Side-chain swaps in an antibody against a Leptonema glyoxalase-family protein

The target was a glyoxalase/bleomycin resistance protein/dioxygenase from Leptonema illini. Its site combined a glutamate-rich loop with neighbouring strands bearing aromatic and methionine side chains. All structures and binding outcomes described here were computed, not measured.

Target sequence: MSEKRSFSPYLFFPGNAEEAFLFYKKAFGGEFSSVMRYKDLEGQEFPPDAVEKIMHISLPISEGLELMASDSIESMGPGLVVGNNFAVSIDVQSRKEADRLFEQLSSGGKVHSAMKEEFWGSYFGMLADRFGIQWMISSK

Starting antibody Fv: VH: DVKLQESGGGLVQPGGSLKLSCAASGFDFSKDRMSWVRQTPEKRLEWVAYISPDGSKQYYPDTVKGRFTISRDNAKNTLYLQMNSLKEDTAMYYCARVDITPPPYVALDVWGAGTTVTVSS VL: DIQMTQSPSSLSASLGGKVTITCKASQDVRKILAWYQHKPGKGPRLLIHYAKTLQPGIPSRFSGSGSGRDYSFSISNLEPEDIATYYCLQLLKLMTFGGGTKLEIK

Co-folded model of the target and the binder:
Amino acid sequence: MSEKRSFSPYLFFPGNAEEAFLFYKKAFGGEFSSVMRYKDLEGQEFPPDAVEKIMHISLPISEGLELMASDSIESMGPGLVVGNNFAVSIDVQSRKEADRLFEQLSSGGKVHSAMKEEFWGSYFGMLADRFGIQWMISSK
Amino acid sequence: DVKLQESGGGLVQPGGSLKLSCAASGFDFSKDRMSWVRQTPEKRLEWVAYISPDGSKQYYPDTVKGRFTISRDNAKNTLYLQMNSLKEDTAMYYCARVDITPPPYVALDVWGAGTTVTVSS
Amino acid sequence: DIQMTQSPSSLSASLGGKVTITCKASQDVRKILAWYQHKPGKGPRLLIHYAKTLQPGIPSRFSGSGSGRDYSFSISNLEPEDIATYYCLQLLKLMTFGGGTKLEIK
């Protein structure tokens, strides 16, 4: 039997992963497949400000694709640095859906490139959402 | 290299006491949760103690609670297990690091080679 | 307390073959489950964590699966160095090991 691989974006948040994933659930739809807090690990001691934070949250987006995240806890590793050198790229089937998703994700965030037809033929836009996650949205 | 090395095992009479040590190297010991696990003569693995990074919290199963005390000296990178009132405690004792690293990875990721404790009259 | 029931307690299999070991938890352990290999004279070696994620450096012929209360561990293309005792461990509520499975190659 051949080995299967899967890919899922895994995101880190400074303590607001639950708020971010509620926002993504509104944008993408669906239901969380996992919500686990640090306090759910009995007998593991965490700082008081971490016990209610997300250890693992998962939102299925489509077949074979999930968004996943945890809250970064400073006492458990290096501090979180929000970078600009990657983005989550999403292809959708219509310009109407691309516009809808772009508007929802960019709410409270920053538009880097508004949705428009690009010279290579795709309908495309770029944004950073209000949690600092960068998105590229495209359709035909 | 990350390394754990236990010492202090030996032969002890029922009701006796023994203190195990575990020397840690190759990582920031003060940041990590630690545990003791034993393998019985029947080849069962049993968790026997847990300690938080700063040493402020400890947990034990009922089988050893009140008799065993886990402690750590972060300045010396050393973990300890004080065992009192020994009885059915013959086993190979391992120290192990508890790793909680995102994504949701919880495991005993580094173990020592163990030290043998034999309780016999 | 969470009980872990590991089956079978022993196995004998041929080189190049495949074996499967199971662990059943008395309650949902939410994939906070690891698999270990233990050889005499050495400390246990972590193979798999979070039910199915291979530890770095572990060959892909080792695999894990499961969720909820039911978990499986498999070794394909068995090699002589796979002779060992294997254990599951749940870490959701403190720590509980399965009873172990002794693997022999015939």
């Amino acid at each position: 039997m051949s080995e299967k691989r899967s890919f899922s974006p895994y995101l880190f948040f400074p303590g607001n992963a639950e708020e971010a994933f509620l926002f993504y659930k509104k944008a993408f739809g669906g239901e969380f497949s996992s919500v686990m807090r640090y306090k759910d690990l009995e007998g593991q001691e965490f700082p008081p400000d971490a016990v209610e934070k997300i250890m693992h949250i998962s939102l299925p987006i489509s077949e074979g694709l999930e968004l996943m995240a945890s809250d970064s806890i400073e006492s458990m590793g290096p501090g979180l640095v929000v970078g600009n050198n990657f983005a989550v790229s999403i292809d959708v089937q219509s310009r109407k859906e691309a516009d809808r998703l772009f508007e929802q994700l960019s709410s409270g965030g920053k538009v880097h490139s508004a949705m428009k037809e690009e010279f290579w033929g795709s309908y495309f836009g770029m944004l950073a959402d209000r949690f600092g996650i960068q998105w590229m949205i495209s359709s035909k | 290299d990350v390394k754990l090395q236990e010492s202090g095992g030996g032969l002890v009479q029922p009701g006796g006491s023994l203190k195990l040590s575990c020397a840690a190297s190759g990582f920031d010991f003060s940041k990590d949760r630690m545990s003791w696990v034993r393998q019985t003569p029947e080849k069962r693995l049993e968790w026997v103690a847990y300690i938080s990074p700063d040493g402020s919290k400890q947990y034990y199963p009922d089988t050893v609670k009140g008799r065993f005390t886990i402690s750590r000296d972060n300045a010396k990178n050393t973990l300890y297990l004080q065992m009192n009132s020994l009885k059915e405690d013959t086993a190979m004792y391992y120290c192990a690091r508890v790793d909680i690293t995102p994504p949701p990875y919880v495991a005993l990721d580094v173990w020592g080679a163990g030290t043998t404790v034999t309780v016999s009259s | 307390d969470i009980q872990m029931t590991q089956s079978p307690s022993s196995l004998s299999a041929s080189l190049g073959g495949k074996v499967t070991i199971t662990c059943k938890a008395s309650q949902d352990v939410r994939k906070i489950l690891a698999w270990y290999q233990h050889k005499p004279g050495k400390g246990p070696r972590l193979l798999i964590h979070y039910a199915k994620t291979l530890q770095p450096g572990i060959p892909s012929r080792f695999s894990g699966s499961g969720s909820g209360r039911d978990y499986s561990f498999s070794i394909s293309n068995l090699e002589p160095e796979d002779i060992a005792t294997y254990y599951c461990l749940q870490l959701l509520k403190l720590m509980t090991f399965g009873g172990g499975t002794k693997l022999e190659i015939k």

HC and LC mark the antibody's heavy and light chains, each numbered sequentially rather than by an antibody scheme. In the starting model, HC CDR1, HC CDR2 and LC CDR3 gathered around the target loop from Leu41 to Phe46. HC CDR3 reached across to target Tyr10, Phe12 and His56, while LC CDR1 lay against target Met36 and Asp40. Each trial modified the best design so far, called the incumbent, and was judged against it.

Trial 1 put tryptophan in place of HC Tyr50 and aspartate in place of HC Ser52, for a large predicted loss. In CDR2, Tyr50 had rested against target Gly43 and Gln44 and hydrogen-bonded to the backbone of Glu45, a residue that HC Ser52 only grazed. The variant could not be placed reliably on the target. Crowding by the indole or repulsion between the aspartate and Glu45 could have been responsible.

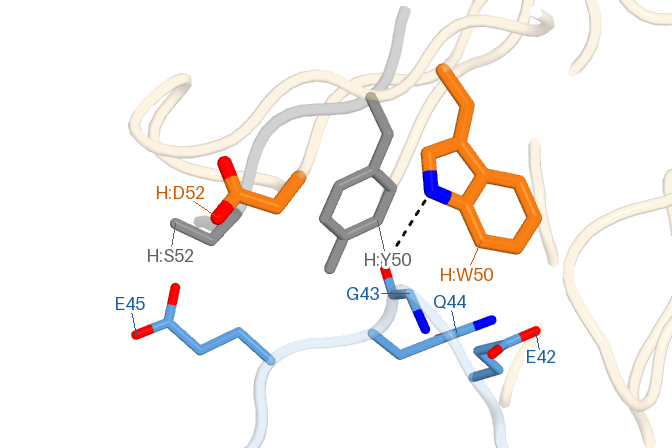
Tryptophan in place of HC Tyr50 and aspartate in place of HC Ser52 near target Glu42 to Glu45, with old side chains gray, new ones orange and target residues blue. In every panel, a dashed line is a polar contact in that particular model; the discussion ignores those that don't recur across predictions.

Trial 2 placed tyrosines at HC Arg33 and LC Lys93, and the predicted effect was negative. The arginine had hydrogen-bonded to the backbone of target Glu45 and leaned on Phe46, while the lysine lay against target Glu42. No dependable model of the new contacts emerged. Removing positive charges beside an acidic loop was a plausible cost, though neither swap was tested alone.

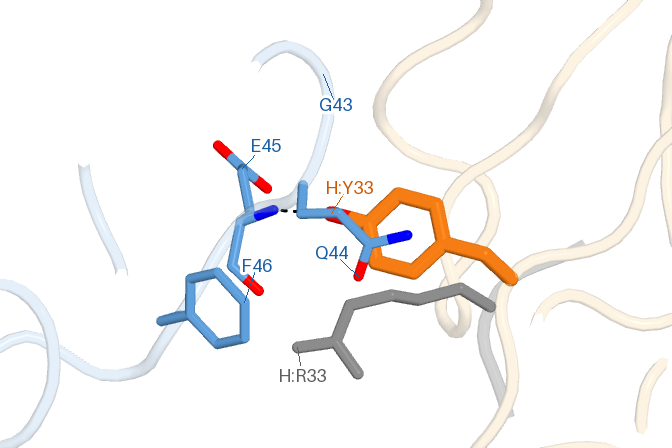
Tyrosine in place of HC Arg33, with target Gly43 to Phe46.

In trial 3, proline in place of LC Ile32 was expected to reduce affinity. This CDR1 isoleucine had covered a hydrophobic patch formed by target Met36 and Leu41. The variant's binding geometry was uncertain, but proline has less reach and restricts the backbone, so it may have uncovered the patch or distorted the CDR.

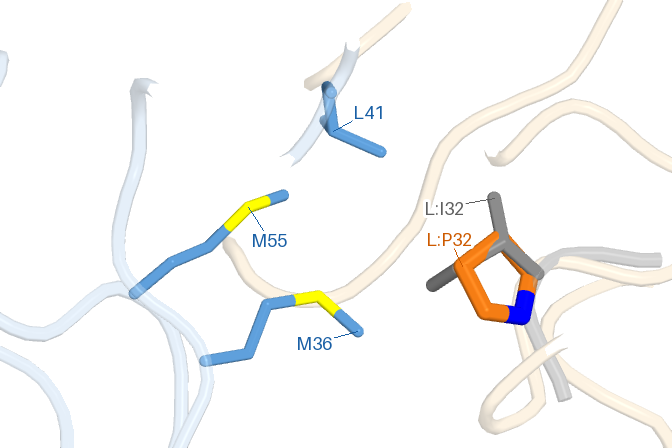
Proline in place of LC Ile32, with target Met36, Leu41 and Met55.

Asparagine in place of LC Lys93 gave a predicted loss in trial 4. The CDR3 lysine had run alongside target Glu42, and where the asparagine would sit remained unresolved. Because this swap came alone, it suggested that a long, positive side chain suited that glutamate better than a short, neutral amide.

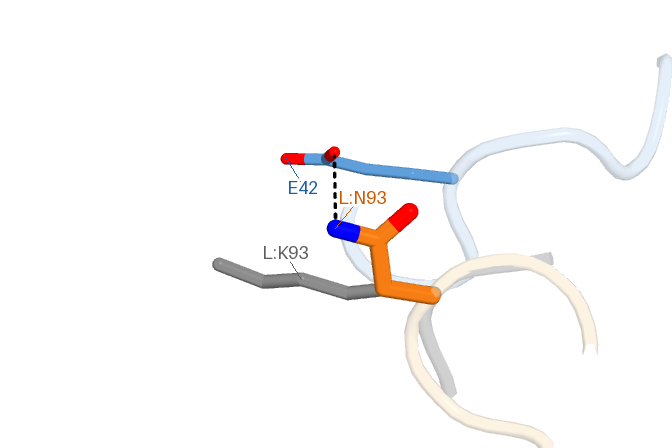
Asparagine in place of LC Lys93, beside target Glu42.

Trial 5 combined alanine in place of HC Pro103 with isoleucine in place of LC Arg30, and the predicted effect was strongly negative. The proline had touched target Tyr10. The arginine had formed a salt bridge with target Asp40, hydrogen-bonded to the Val35 backbone and lain against Met36. Isoleucine can supply neither polar interaction, a likely penalty, although the paired swaps and the lack of a trustworthy complex left the cause open.

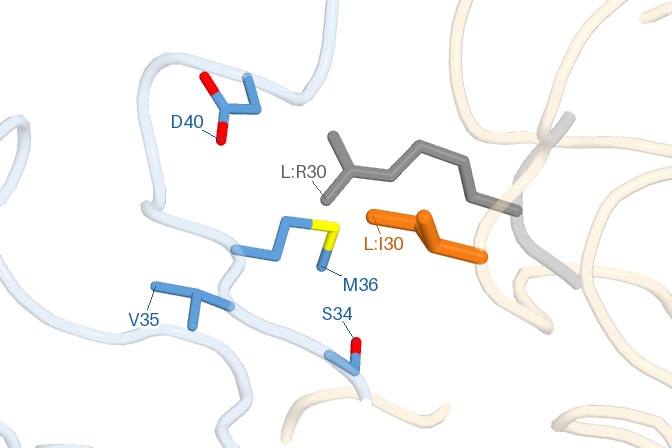
Isoleucine in place of LC Arg30, with target Ser34, Val35, Met36 and Asp40.

Trial 6 introduced tyrosine in place of HC Pro103 and phenylalanine in place of LC Ile32, which together were expected to reduce affinity sharply. The proline had met target Tyr10, and the isoleucine target Met36 and Leu41. The replacements could not be positioned with confidence. A rigid aromatic ring may have fitted poorly where the branched isoleucine had been, but the tyrosine's share was unknown.

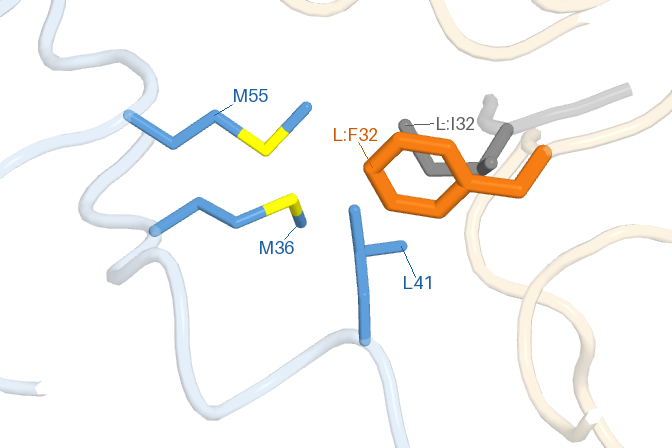
Phenylalanine in place of LC Ile32, with target Met36, Leu41 and Met55.

With methionine in place of LC Ile32 and lysine in place of LC Leu92, trial 7 produced a predicted loss. Leu92 had made a backbone-to-backbone hydrogen bond with target Glu42, which lysine could in principle retain, but no reliable structure showed whether it did. Trading branched hydrophobic residues for more flexible ones perhaps loosened the fit there or over target Met36 and Leu41. The starting design remained the incumbent.

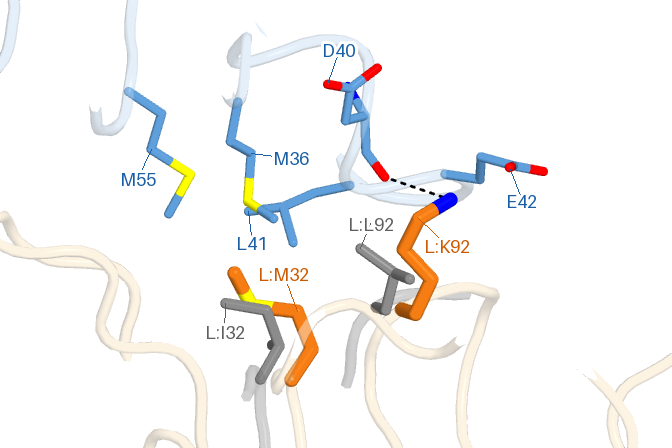
Lysine in place of LC Leu92 and methionine in place of LC Ile32, with target Met36, Asp40, Leu41, Glu42 and Met55.

Trial 8 put phenylalanine in place of HC Tyr50 and arginine in place of LC Met95, for a predicted gain. The methionine in CDR3 had scarcely reached target Gln44, whereas arginine hydrogen-bonded to both Gln44 and the Gly43 backbone. Phenylalanine gave up the tyrosine's bond to the target Glu45 backbone but kept a ring against the loop. HC Arg33 also gained packing and a hydrogen bond at target Gln44, the latter to its backbone. Arginine's reach and hydrogen-bond donors offered an attractive explanation, but the credit belonged to the pair, and both swaps were carried forward.

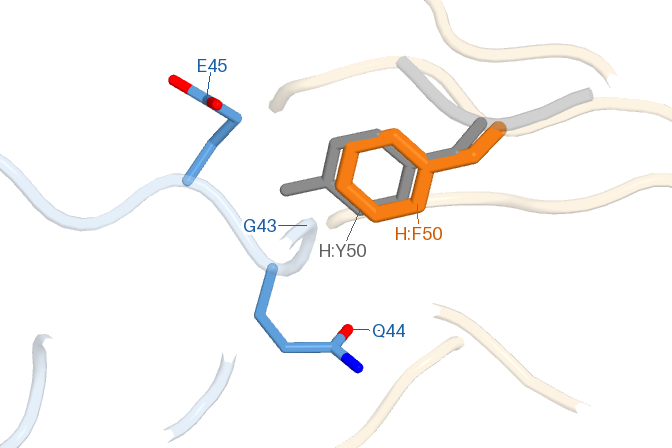
Phenylalanine in place of HC Tyr50, with target Gly43, Gln44 and Glu45.

In trial 9, glutamate in place of LC Leu91 left predicted affinity about the same. The leucine's backbone had hydrogen-bonded to target Gln44, while glutamate only brushed Gln44 and Leu41. HC Phe50 lost contact with target Glu45, but HC Ile100 gained contact with target Gln44, and HC Pro103 shifted its packing from target Tyr38 and Met55 to Tyr10. These changes may have cancelled out, and the incumbent stayed.

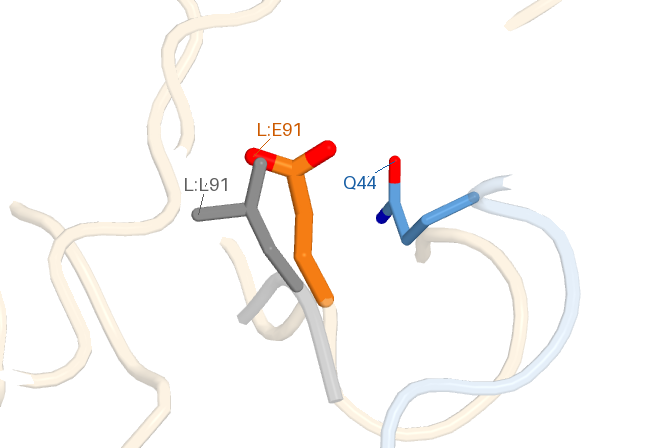
Glutamate in place of LC Leu91, beside target Gln44.

Serine in place of LC Leu92 had a negative predicted effect in trial 10. The backbone bond to target Glu42 survived, yet neighbouring LC Lys93 lost the salt bridge it made with that glutamate in the incumbent. HC Arg33 and HC Pro103 also lost packing against target Gln44 and Met55, respectively. The leucine side chain may therefore have helped indirectly, by holding its CDR in shape.

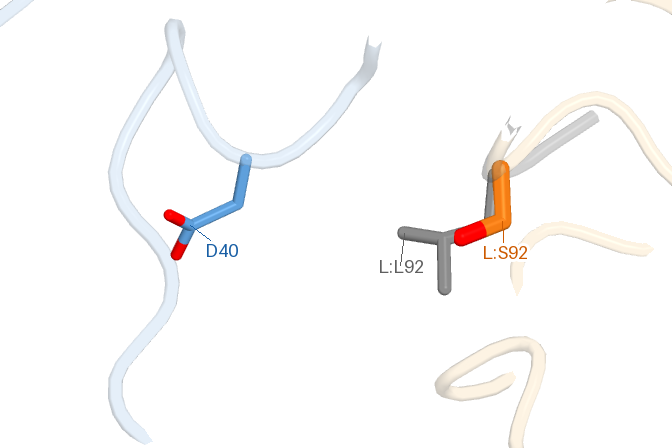
Serine in place of LC Leu92, with target Asp40.

Trial 11 tried tryptophan in place of HC Pro103, and the predicted effect was neutral. In the incumbent, the proline sat against target Tyr38, Met55 and Ser70, with its backbone hydrogen-bonded to Tyr10. Despite its size, tryptophan merely skimmed target Tyr10 and His56. Adjacent HC Pro102 took over the Tyr10 bond and the Met55 contact, suggesting that CDR3 could rearrange to compensate. The swap was not kept.

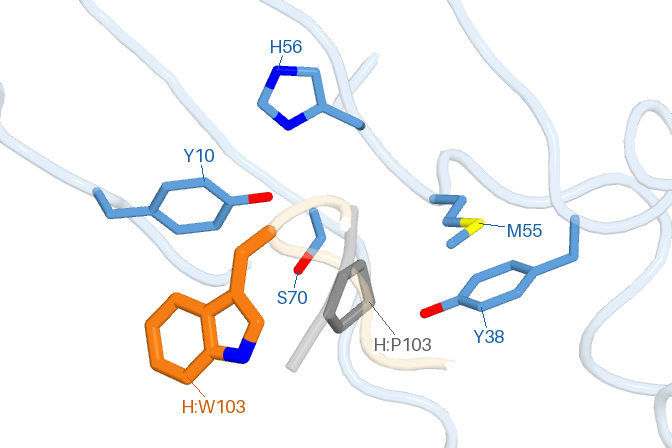
Tryptophan in place of HC Pro103, with target Tyr10, Tyr38, Met55, His56 and Ser70.

In trial 12, glycine in place of HC Pro103 was expected to enhance affinity. Glycine surrendered the proline's packing but preserved the backbone bond to target Tyr10. Around it, HC Ile100 gained contact with target Gln44 and HC Pro102 with target Ser70, while HC Pro104 exchanged target Tyr10 for Met55. A flexible residue between prolines may have let these neighbours settle against the surface. This design became the incumbent.

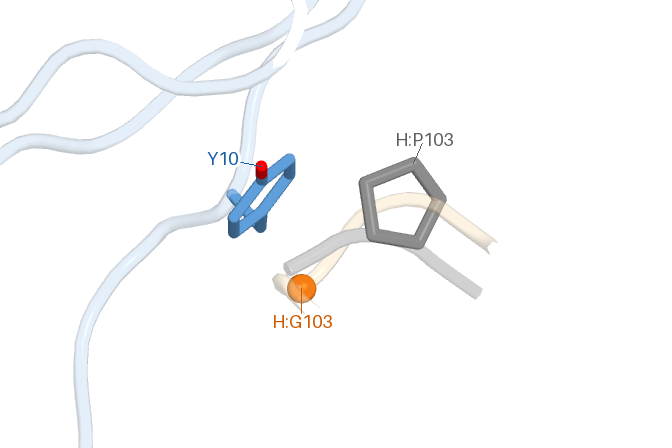
Glycine in place of HC Pro103 near target Tyr10, with the old binder laid onto the new pose.

Trial 13 paired isoleucine in place of HC Pro102 with glutamine in place of LC Arg30, and the result was a predicted loss. The proline had contacted target Tyr10, Phe12 and Ser70, of which isoleucine kept only Phe12. Glutamine stayed against target Met36 but lacked the Asp40 salt bridge and the bond to the Val35 backbone. Backbone bonds from HC Gly103 to target Tyr10 and from LC Leu94 to target Gln44 also disappeared. Either the altered CDR3 shape or the missing charge could have explained the outcome.

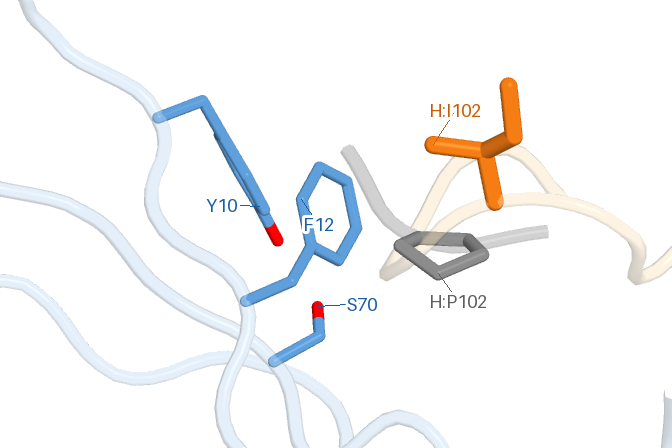
Isoleucine in place of HC Pro102, with target Tyr10, Phe12 and Ser70.

Trial 14 put histidine in place of both HC Tyr59 and HC Asp99, and the predicted effect was positive. In CDR2, His59 kept the tyrosine's hydrogen bond and packing with target Glu45 but no longer touched Gly43. Neither residue at HC position 99, in CDR3, made lasting contact with the target. The contacts thus did not explain the result or show which swap mattered. Both entered the incumbent.

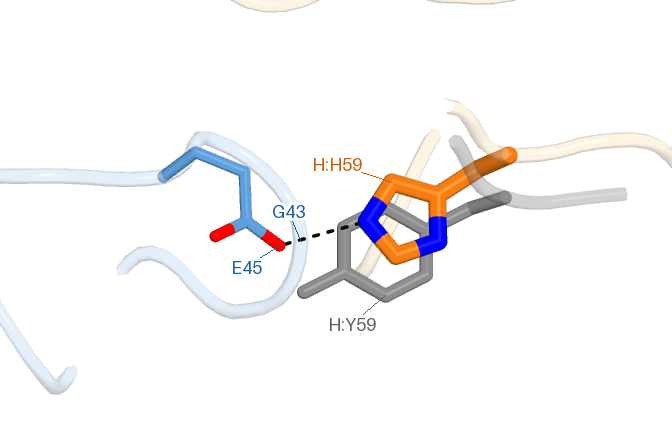
Histidine in place of HC Tyr59, with target Gly43 and Glu45.

Trial 15 restored proline in place of HC Gly103, with essentially no predicted change. Proline rested against target Tyr10 instead of hydrogen-bonding to it, and HC Pro102 lost contact with target Phe12. Glycine was retained, but its earlier advantage now looked less certain, or dependent on the surrounding sequence.

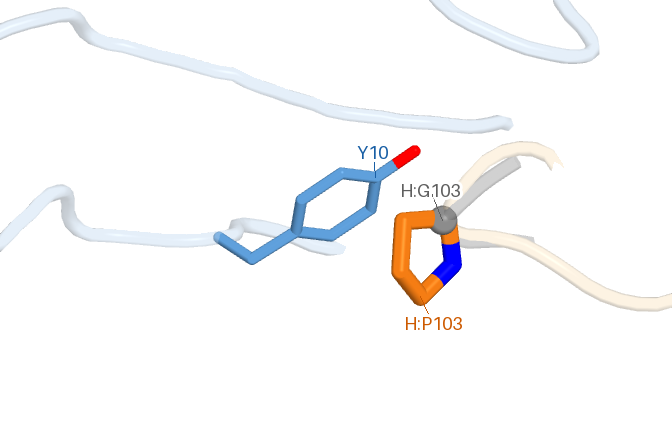
Proline in place of HC Gly103, beside target Tyr10.

The best design overall came from trial 14 and carried HC Phe50, His59, His99 and Gly103 together with LC Arg95. It showed a large predicted gain over the start, and its interface was modelled with confidence.

Final antibody Fv: VH: DVKLQESGGGLVQPGGSLKLSCAASGFDFSKDRMSWVRQTPEKRLEWVAFISPDGSKQHYPDTVKGRFTISRDNAKNTLYLQMNSLKEDTAMYYCARVHITPGPYVALDVWGAGTTVTVSS VL: DIQMTQSPSSLSASLGGKVTITCKASQDVRKILAWYQHKPGKGPRLLIHYAKTLQPGIPSRFSGSGSGRDYSFSISNLEPEDIATYYCLQLLKLRTFGGGTKLEIK

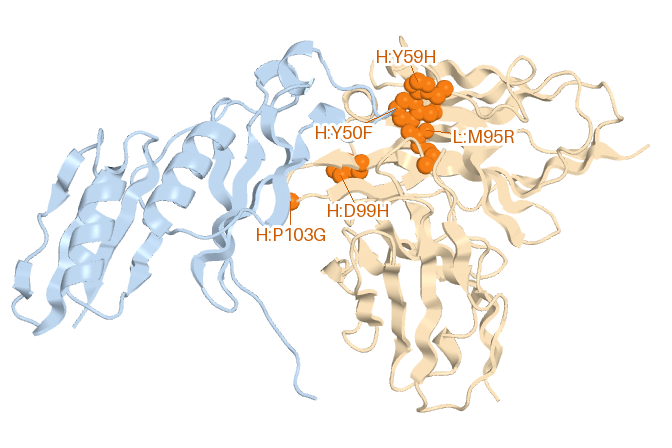
The whole final complex, with the target pale blue, the binder pale orange and the side chains that differ from the start as orange spheres.

Taken together, the predictions favored a binder that met the target's acidic loop with positive charges and hydrogen-bond donors. LC Arg30 paired with target Asp40 and LC Lys93 with target Glu42, while LC Arg95 and HC Arg33 bonded along target Gly43 to Glu45. The backbone of LC Leu91, Leu92 and Leu94 held the same loop, with leucine preferred to serine at position 92. A phenyl ring at HC 50 and a hydrogen-bonding ring at HC 59 completed that side.

On the hydrophobic surfaces, the models favored compact side chains: LC Ile32 over target Met36 and Leu41, HC Ile100 against target Phe46, and HC Pro102 and Pro104 on the strands. HC 103 needed no side chain, and added bulk there brought no predicted benefit. The predictions argued against removing the basic residues, replacing LC Ile32 or HC Pro102, or bringing a larger ring and an acid into HC CDR2, although several of these cautions rested only on paired swaps.